# Side-chain choices in a minibinder for a rhodanese domain

Target sequence: MEIVPSKVAGWIEQNKEFNFLDVRRDDEREKSTLGGFHIPLHELEARYQELPRDKKPLIIYCHHGVRSLYATQFLKYHGYDALSLAGGIDLWSQEIDPSIPRY

Starting binder: MTEEEREQVELAAMLMVALLENAENDEELEAHIEFMARQGAGPLVAKLLDNMSDEELEALIEKARKRLKAMGLTFSEYMAKRKKEAQ

Folding the sequences together gives this model.
């Protein structure tokens, strides 16, 4: 269900293809980002079909990894290869890229 | 938040704990995910979680973890017991 930041960073270094999905609110997206698709958690059921059906891993993140875990179970039910980013963007800022603001 | 809403959020939290800890058979966990989705509570739970602070979300998960441990049940066992009591 989860993937740690160091593994995803390794995928980036290896040029492995995957998609990010940010399930944070709009105001949080404005504060910091890892990029990728953005669908706030409360909109996910109505909008998940906007996500590509390209069979790539879908790495779902939020601030600390709780909301994204809920989103991951929902998206797995709908056939996505979904994993939740452990510790969210906050842990990523701490372990991978200190230039990403913490809030 | 109503008592019914609180119960739905707490059930979702208990499922999330079970998923994190890999304590159960993968097929049983997928069945519970399907069951939760079919309850029609999914949009409500998503809205409630999205409105919680990070501190509230962390407390929710920790409370769910403690509840599962105190009962001595897996999530699957708890859901089966809950289903029988509703009959």
């Amino acid at each position: 269900m989860e993937i740690v930041p160091s593994k995803v960073a390794g995928w980036i270094e290896q040029n492995k293809e995957f998609n990010f999905l940010d399930v944070r609110r709009d105001d949080e997206r404005e504060k910091s980002t890892l990029g990728g698709f953005h669908i706030p958690l409360h909109e996910l059921e109505a909008r998940y079909q906007e996500l590509p059906r390209d069979k790539k891993p879908l790495i779902i993140y939020c601030h600390h990894g709780v909301r994204s875990l809920y989103a991951t179970q929902f998206l797995k039910y709908h056939g996505y290869d979904a994993l939740s980013l452990a510790g969210g963007i906050d842990l990523w800022s701490q372990e991978i890229d200190p230039s990403i603001p913490r809030y | 938040m109503t008592e019914e809403e609180r119960e739905q959020v707490e059930l979702a939290a208990m499922l999330m704990v079970a998923l994190l800890e890999n304590a159960e058979n993968d097929e049983e966990l997928e069945a519970h995910i399907e069951f939760m989705a079919r309850q029609g509570a999914g949009p409500l739970v998503a809205k409630l979680l999205d409105n919680m602070s990070d501190e509230e979300l962390e407390a929710l998960i920790e409370k769910a973890r403690k509840r599962l441990k105190a009962m001595g049940l897996t999530f699957s066992e708890y859901m089966a017991k809950r289903k029988k009591e509703a009959q």

The target was a rhodanese domain-containing protein from Bdellovibrionota, possibly a single domain of it. Its site combined a largely hydrophobic helical face (V66, L69, Y70, F74, Y77) with L41, the N-terminus and a polar edge (R25, H42, H63, R67). The helical binder began with M16, V45 and L49 against target Y70, and D50 and D54 at the polar edge.

All structures and outcomes here were computed, and none was checked by experiment. Mutations always refer to the binder, and each design was built from and compared with the working design, initially the starting binder.

## L19→V and A46→V

The predicted effect was strongly negative. Binder L19 had touched target M1, and A46 had rested on target L41, but the variant could not be placed reliably. Branched valine may have crowded a spot suited to alanine.

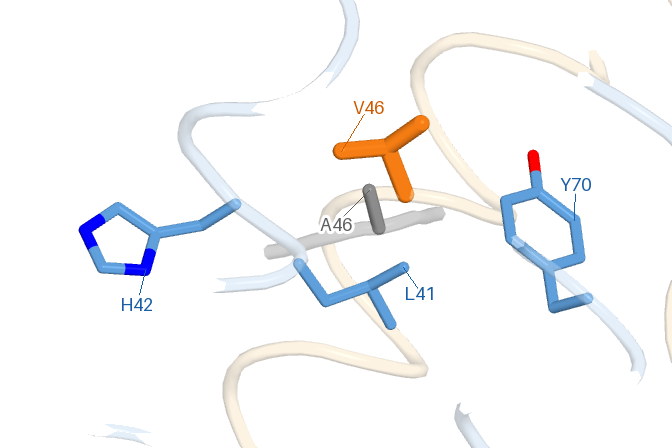
A46→V laid onto the earlier pose near target L41, H42 and Y70, with the old side chain gray, the new one orange and target residues blue. The close-ups each come from a single predicted structure, whose polar contacts are dashed; the discussion ignores those that don't recur across predictions.

## V45→Y and D50→N

Predicted binding was greatly reduced, and no dependable pose emerged. Tyrosine added bulk where V45 had met target Y70, while asparagine removed the charge that had paired with target R67. Either could have contributed.

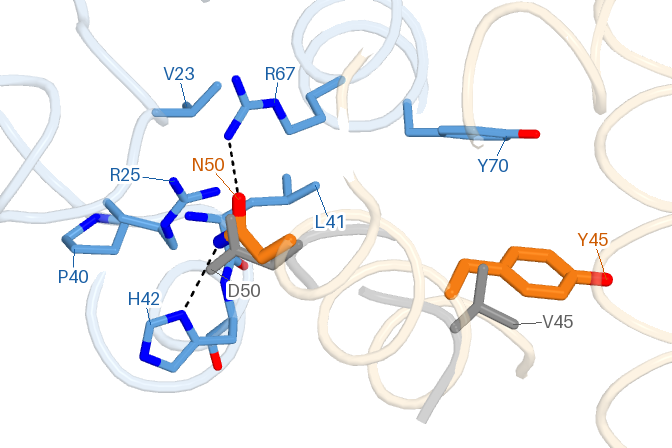
D50→N and V45→Y with target R25, H42, R67 and Y70.

## A46→R and E58→D

This design was far inferior by the score, with no trustworthy pose. Binder E58 had only grazed target H64, so the likelier cause was a long, charged arginine against target L41.

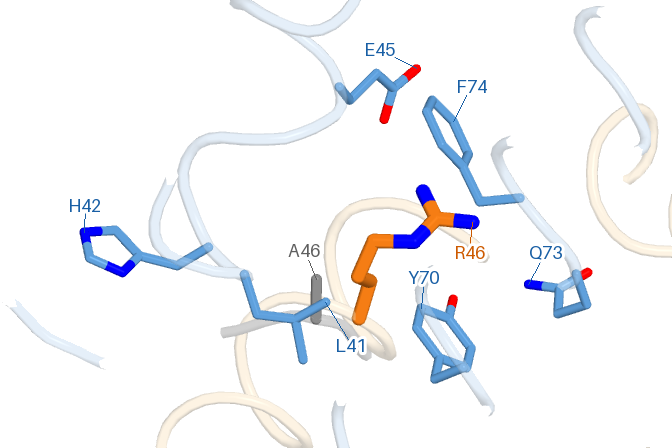
A46→R laid onto the earlier pose near target L41, H42 and Y70.

## A12→L and A46→D

The pair was predicted to destabilize the complex severely, leaving its arrangement uncertain. Leucine enlarged a small contact with target Y70, and aspartate brought charge to a spot beside hydrophobic target L41.

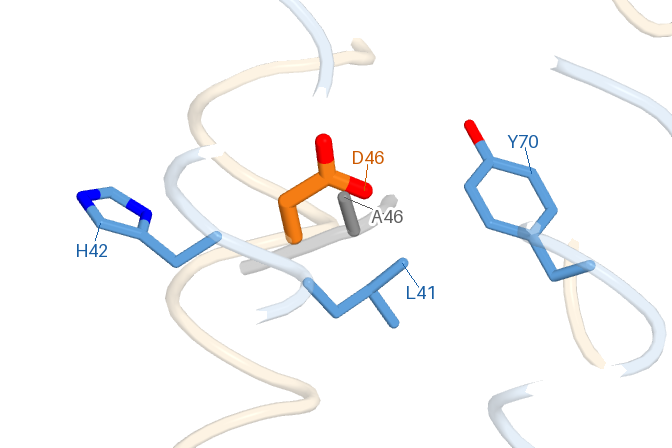
A46→D beside target L41, H42 and Y70.

## M16→I and L57→A

The modelled interaction got much weaker. Binder I16 still reached target L69 and Y70, but A57 kept only target V66, losing leucine's contact with R67. Binder D54 also sat near the like-charged target E28. Thinner packing plausibly contributed.

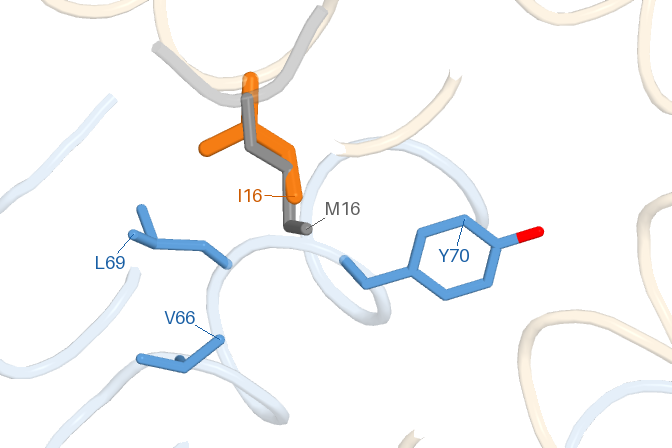
M16→I against target V66, L69 and Y70.

## I33→F and D50→S

Predicted binding was improved, and this became the working design. Binder I33 had touched target Q73 and Y77; F33 also reached Y70 and F74, as suits a ring among aromatic neighbours. Binder S50 gave up the salt bridge to target R67 but retained hydrogen bonds to R25, through the backbone, and H42.

Elsewhere, binder M16 gained target V66, binder D26 met target M1, and binder E30 met target K76, while binder L20 lost target E2. Broader aromatic packing was an appealing explanation, though neither mutation was tested alone.

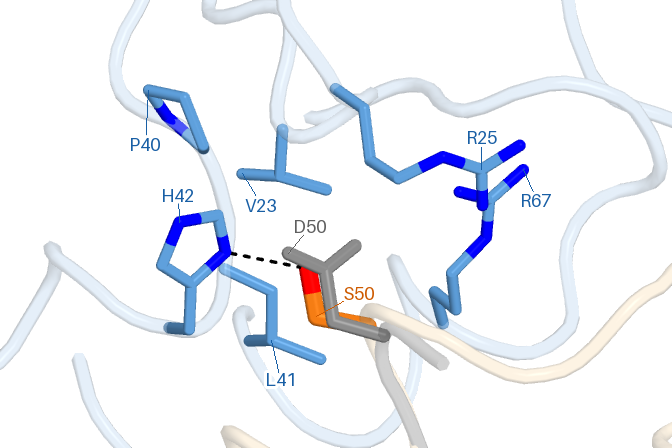
D50→S among target R25, L41, H42 and R67.

## F33→W and S50→N

These mutations had a large negative predicted effect. Despite its size, W33 lost target Y70, and N50 kept the hydrogen bonds but lost target L41. The salt bridge from binder E30 to target K76 also disappeared, suggesting that the larger residues had unsettled the fit.

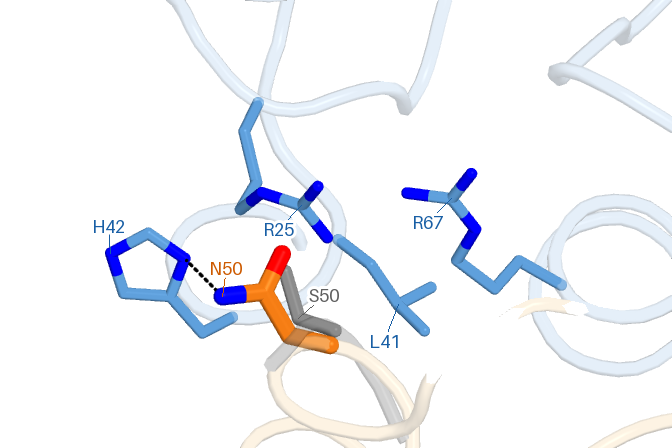
S50→N with target R25, L41, H42 and R67.

## M16→L and S50→K

By the score, this variant was much inferior, and its binding position was unresolved. Leucine replaced a flexible methionine spanning target V66, L69 and Y70. Lysine put positive charge near target R25 and R67, where repulsion was plausible.

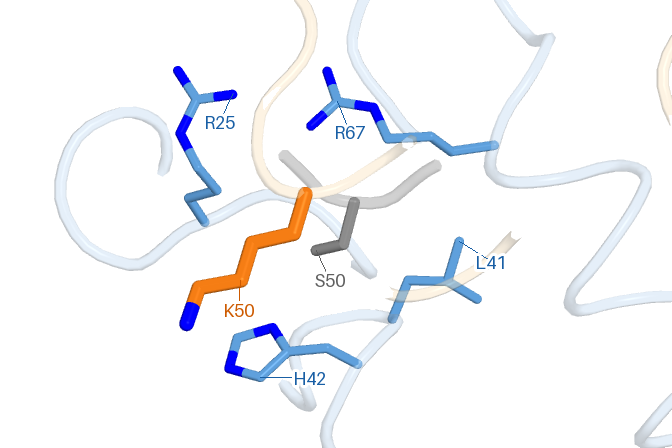
S50→K near target R25, H42 and R67.

## L19→V and R38→A

Predicted binding was essentially unchanged, so the working design stayed. Binder position 19 exchanged target Q73 for M1, and A38 lost only a glancing contact with target Y77. Valine's tolerance here pointed toward A46→V as the earlier problem, although the background differed.

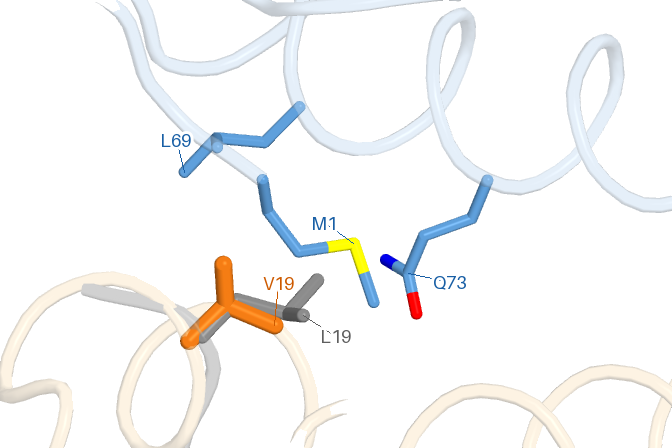
L19→V near target M1, L69 and Q73.

## V45→L and S50→Y

The modelled interaction weakened sharply. Binder L45 still met target Y70, while Y50 lay against target R25, P40, L41 and H42 without serine's hydrogen bonds. Binder A12 also lost target Y70. New polar contacts elsewhere, including binder D54 with target R67, apparently did not compensate.

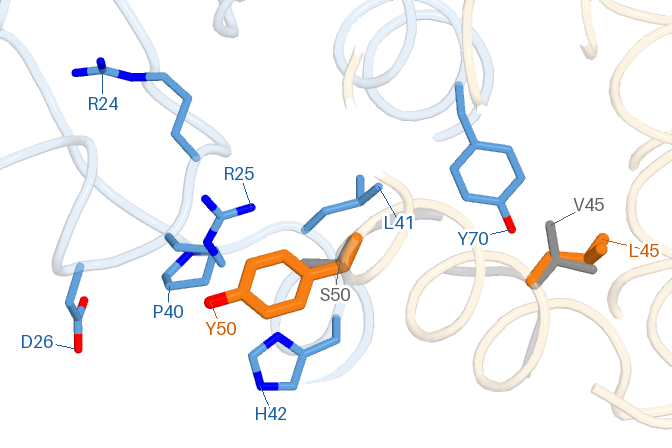
S50→Y and V45→L with target R25, P40, L41, H42 and Y70.

## D26→E and N51→Q

The predicted effect was about neutral, and neither mutation was kept. Binder E26 only brushed target M1 and K76, where D26 had packed against M1. Binder Q51, like asparagine, hardly reached target R25. Both positions seemed peripheral.

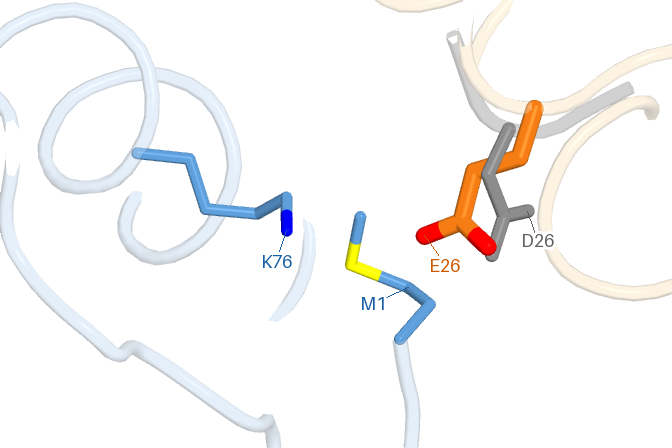
D26→E near target M1 and K76.

## M16→T and L19→E

Predicted binding fell steeply. Short, polar T16 kept target Y70 but lost V66 and L69, and E19 lost leucine's contact with target Q73 without finding a steady partner. Other contacts rearranged, but this face seemed to need longer, nonpolar side chains.

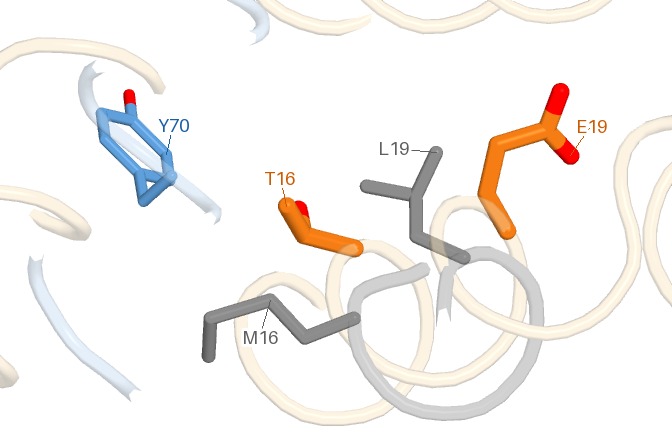
M16→T and L19→E near target Y70, with the old binder laid onto the new pose.

## L49→E and M52→E

The complex was predicted to be greatly destabilized, with no credible pose. Binder L49 had bridged target L41 and Y70, whereas M52 had only skimmed target R25. Burying a carboxylate at position 49 was the more likely cost.

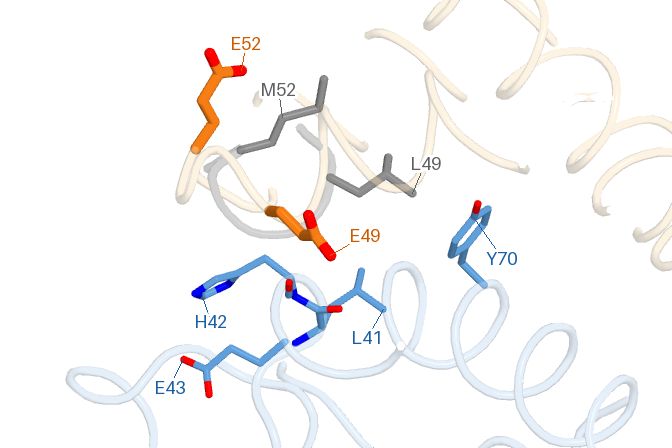
L49→E and M52→E laid onto the earlier pose near target L41, H42 and Y70.

## L19→M and L20→R

The modelled interaction got stronger, making this the new working design. Binder L19 had touched only target Q73; flexible M19 added M1, L69 and T72. Binder R20 kept target L69, reached E2 and hydrogen-bonded to the backbone of G65. Arginine can pack with its stem while its tip donates hydrogen bonds, so both mutations may have helped. Binder L29 also gained target M1.

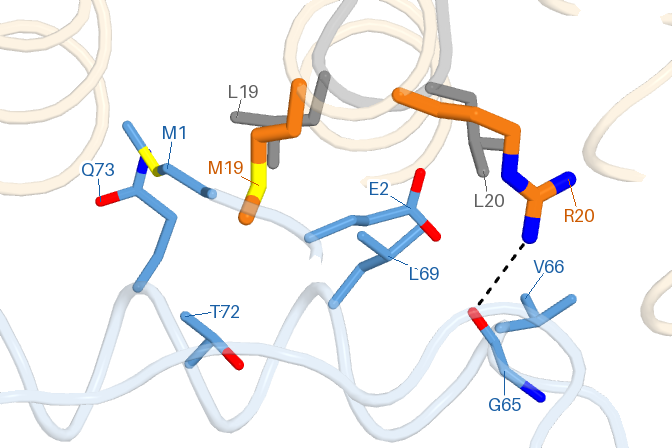
L19→M and L20→R with target M1, E2, G65, L69, T72 and Q73.

## M16→I and E34→D

Predicted binding was reduced. Binder D34 added a hydrogen bond to its existing partner, target Y77, but I16 lost target V66, and binder R20 lost target E2 and G65. Branched isoleucine may have disturbed the seating of this helix.

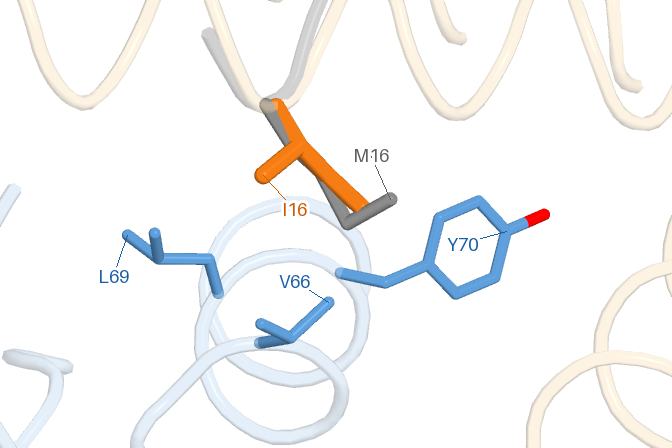
M16→I beside target V66, L69 and Y70.

## F33→M and I61→T

The predicted effect was negative. Binder M33 kept target Q73 and reached M1 and K76, but left the aromatic Y70, F74 and Y77. Polar T61 scarcely touched target V66, on which isoleucine had rested. Both losses could have mattered.

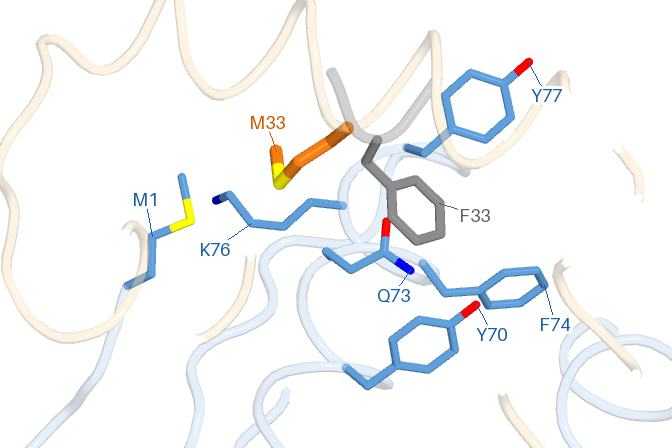
F33→M with target M1, Y70, Q73, F74, K76 and Y77.

## The resulting design

The best design carried L19→M, L20→R, I33→F and D50→S. Its interface was confidently modelled, and its predicted binding was far better than at the start.

Final binder: MTEEEREQVELAAMLMVAMRENAENDEELEAHFEFMARQGAGPLVAKLLSNMSDEELEALIEKARKRLKAMGLTFSEYMAKRKKEAQ

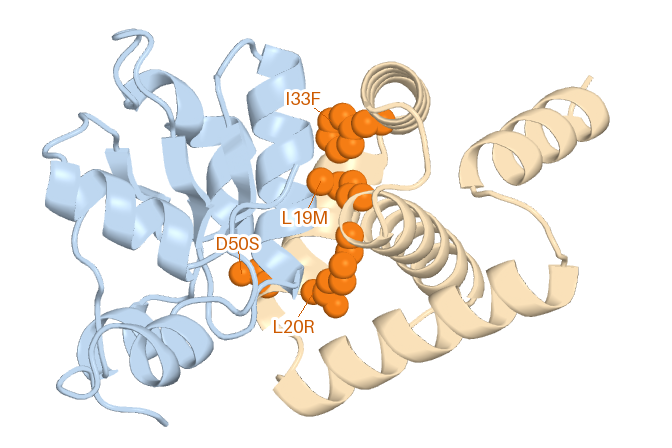
The whole final complex, with the target pale blue, the binder pale orange and side chains that differ from the start as orange spheres.

## What the predictions favored

Because mutations came in pairs, these preferences were inferences. On the target's helical face, the predictions favored flexible methionines at binder positions 16 and 19, phenylalanine at 33 among the aromatic rings, and arginine at 20 toward target E2 and G65. Binder V45, L49, L57 and I61 supplied further hydrophobic packing around target L41, V66 and Y70.

Small residues were favored at binder positions 12 and 46, and a compact hydrogen-bonding serine at 50, beside target R25 and H42. Binder positions 26, 38 and 51 appeared tolerant. The predictions argued against enlarging 45, 46 or 50, against replacing M16 or F33, and against putting acidic residues at 19, 46 or 49.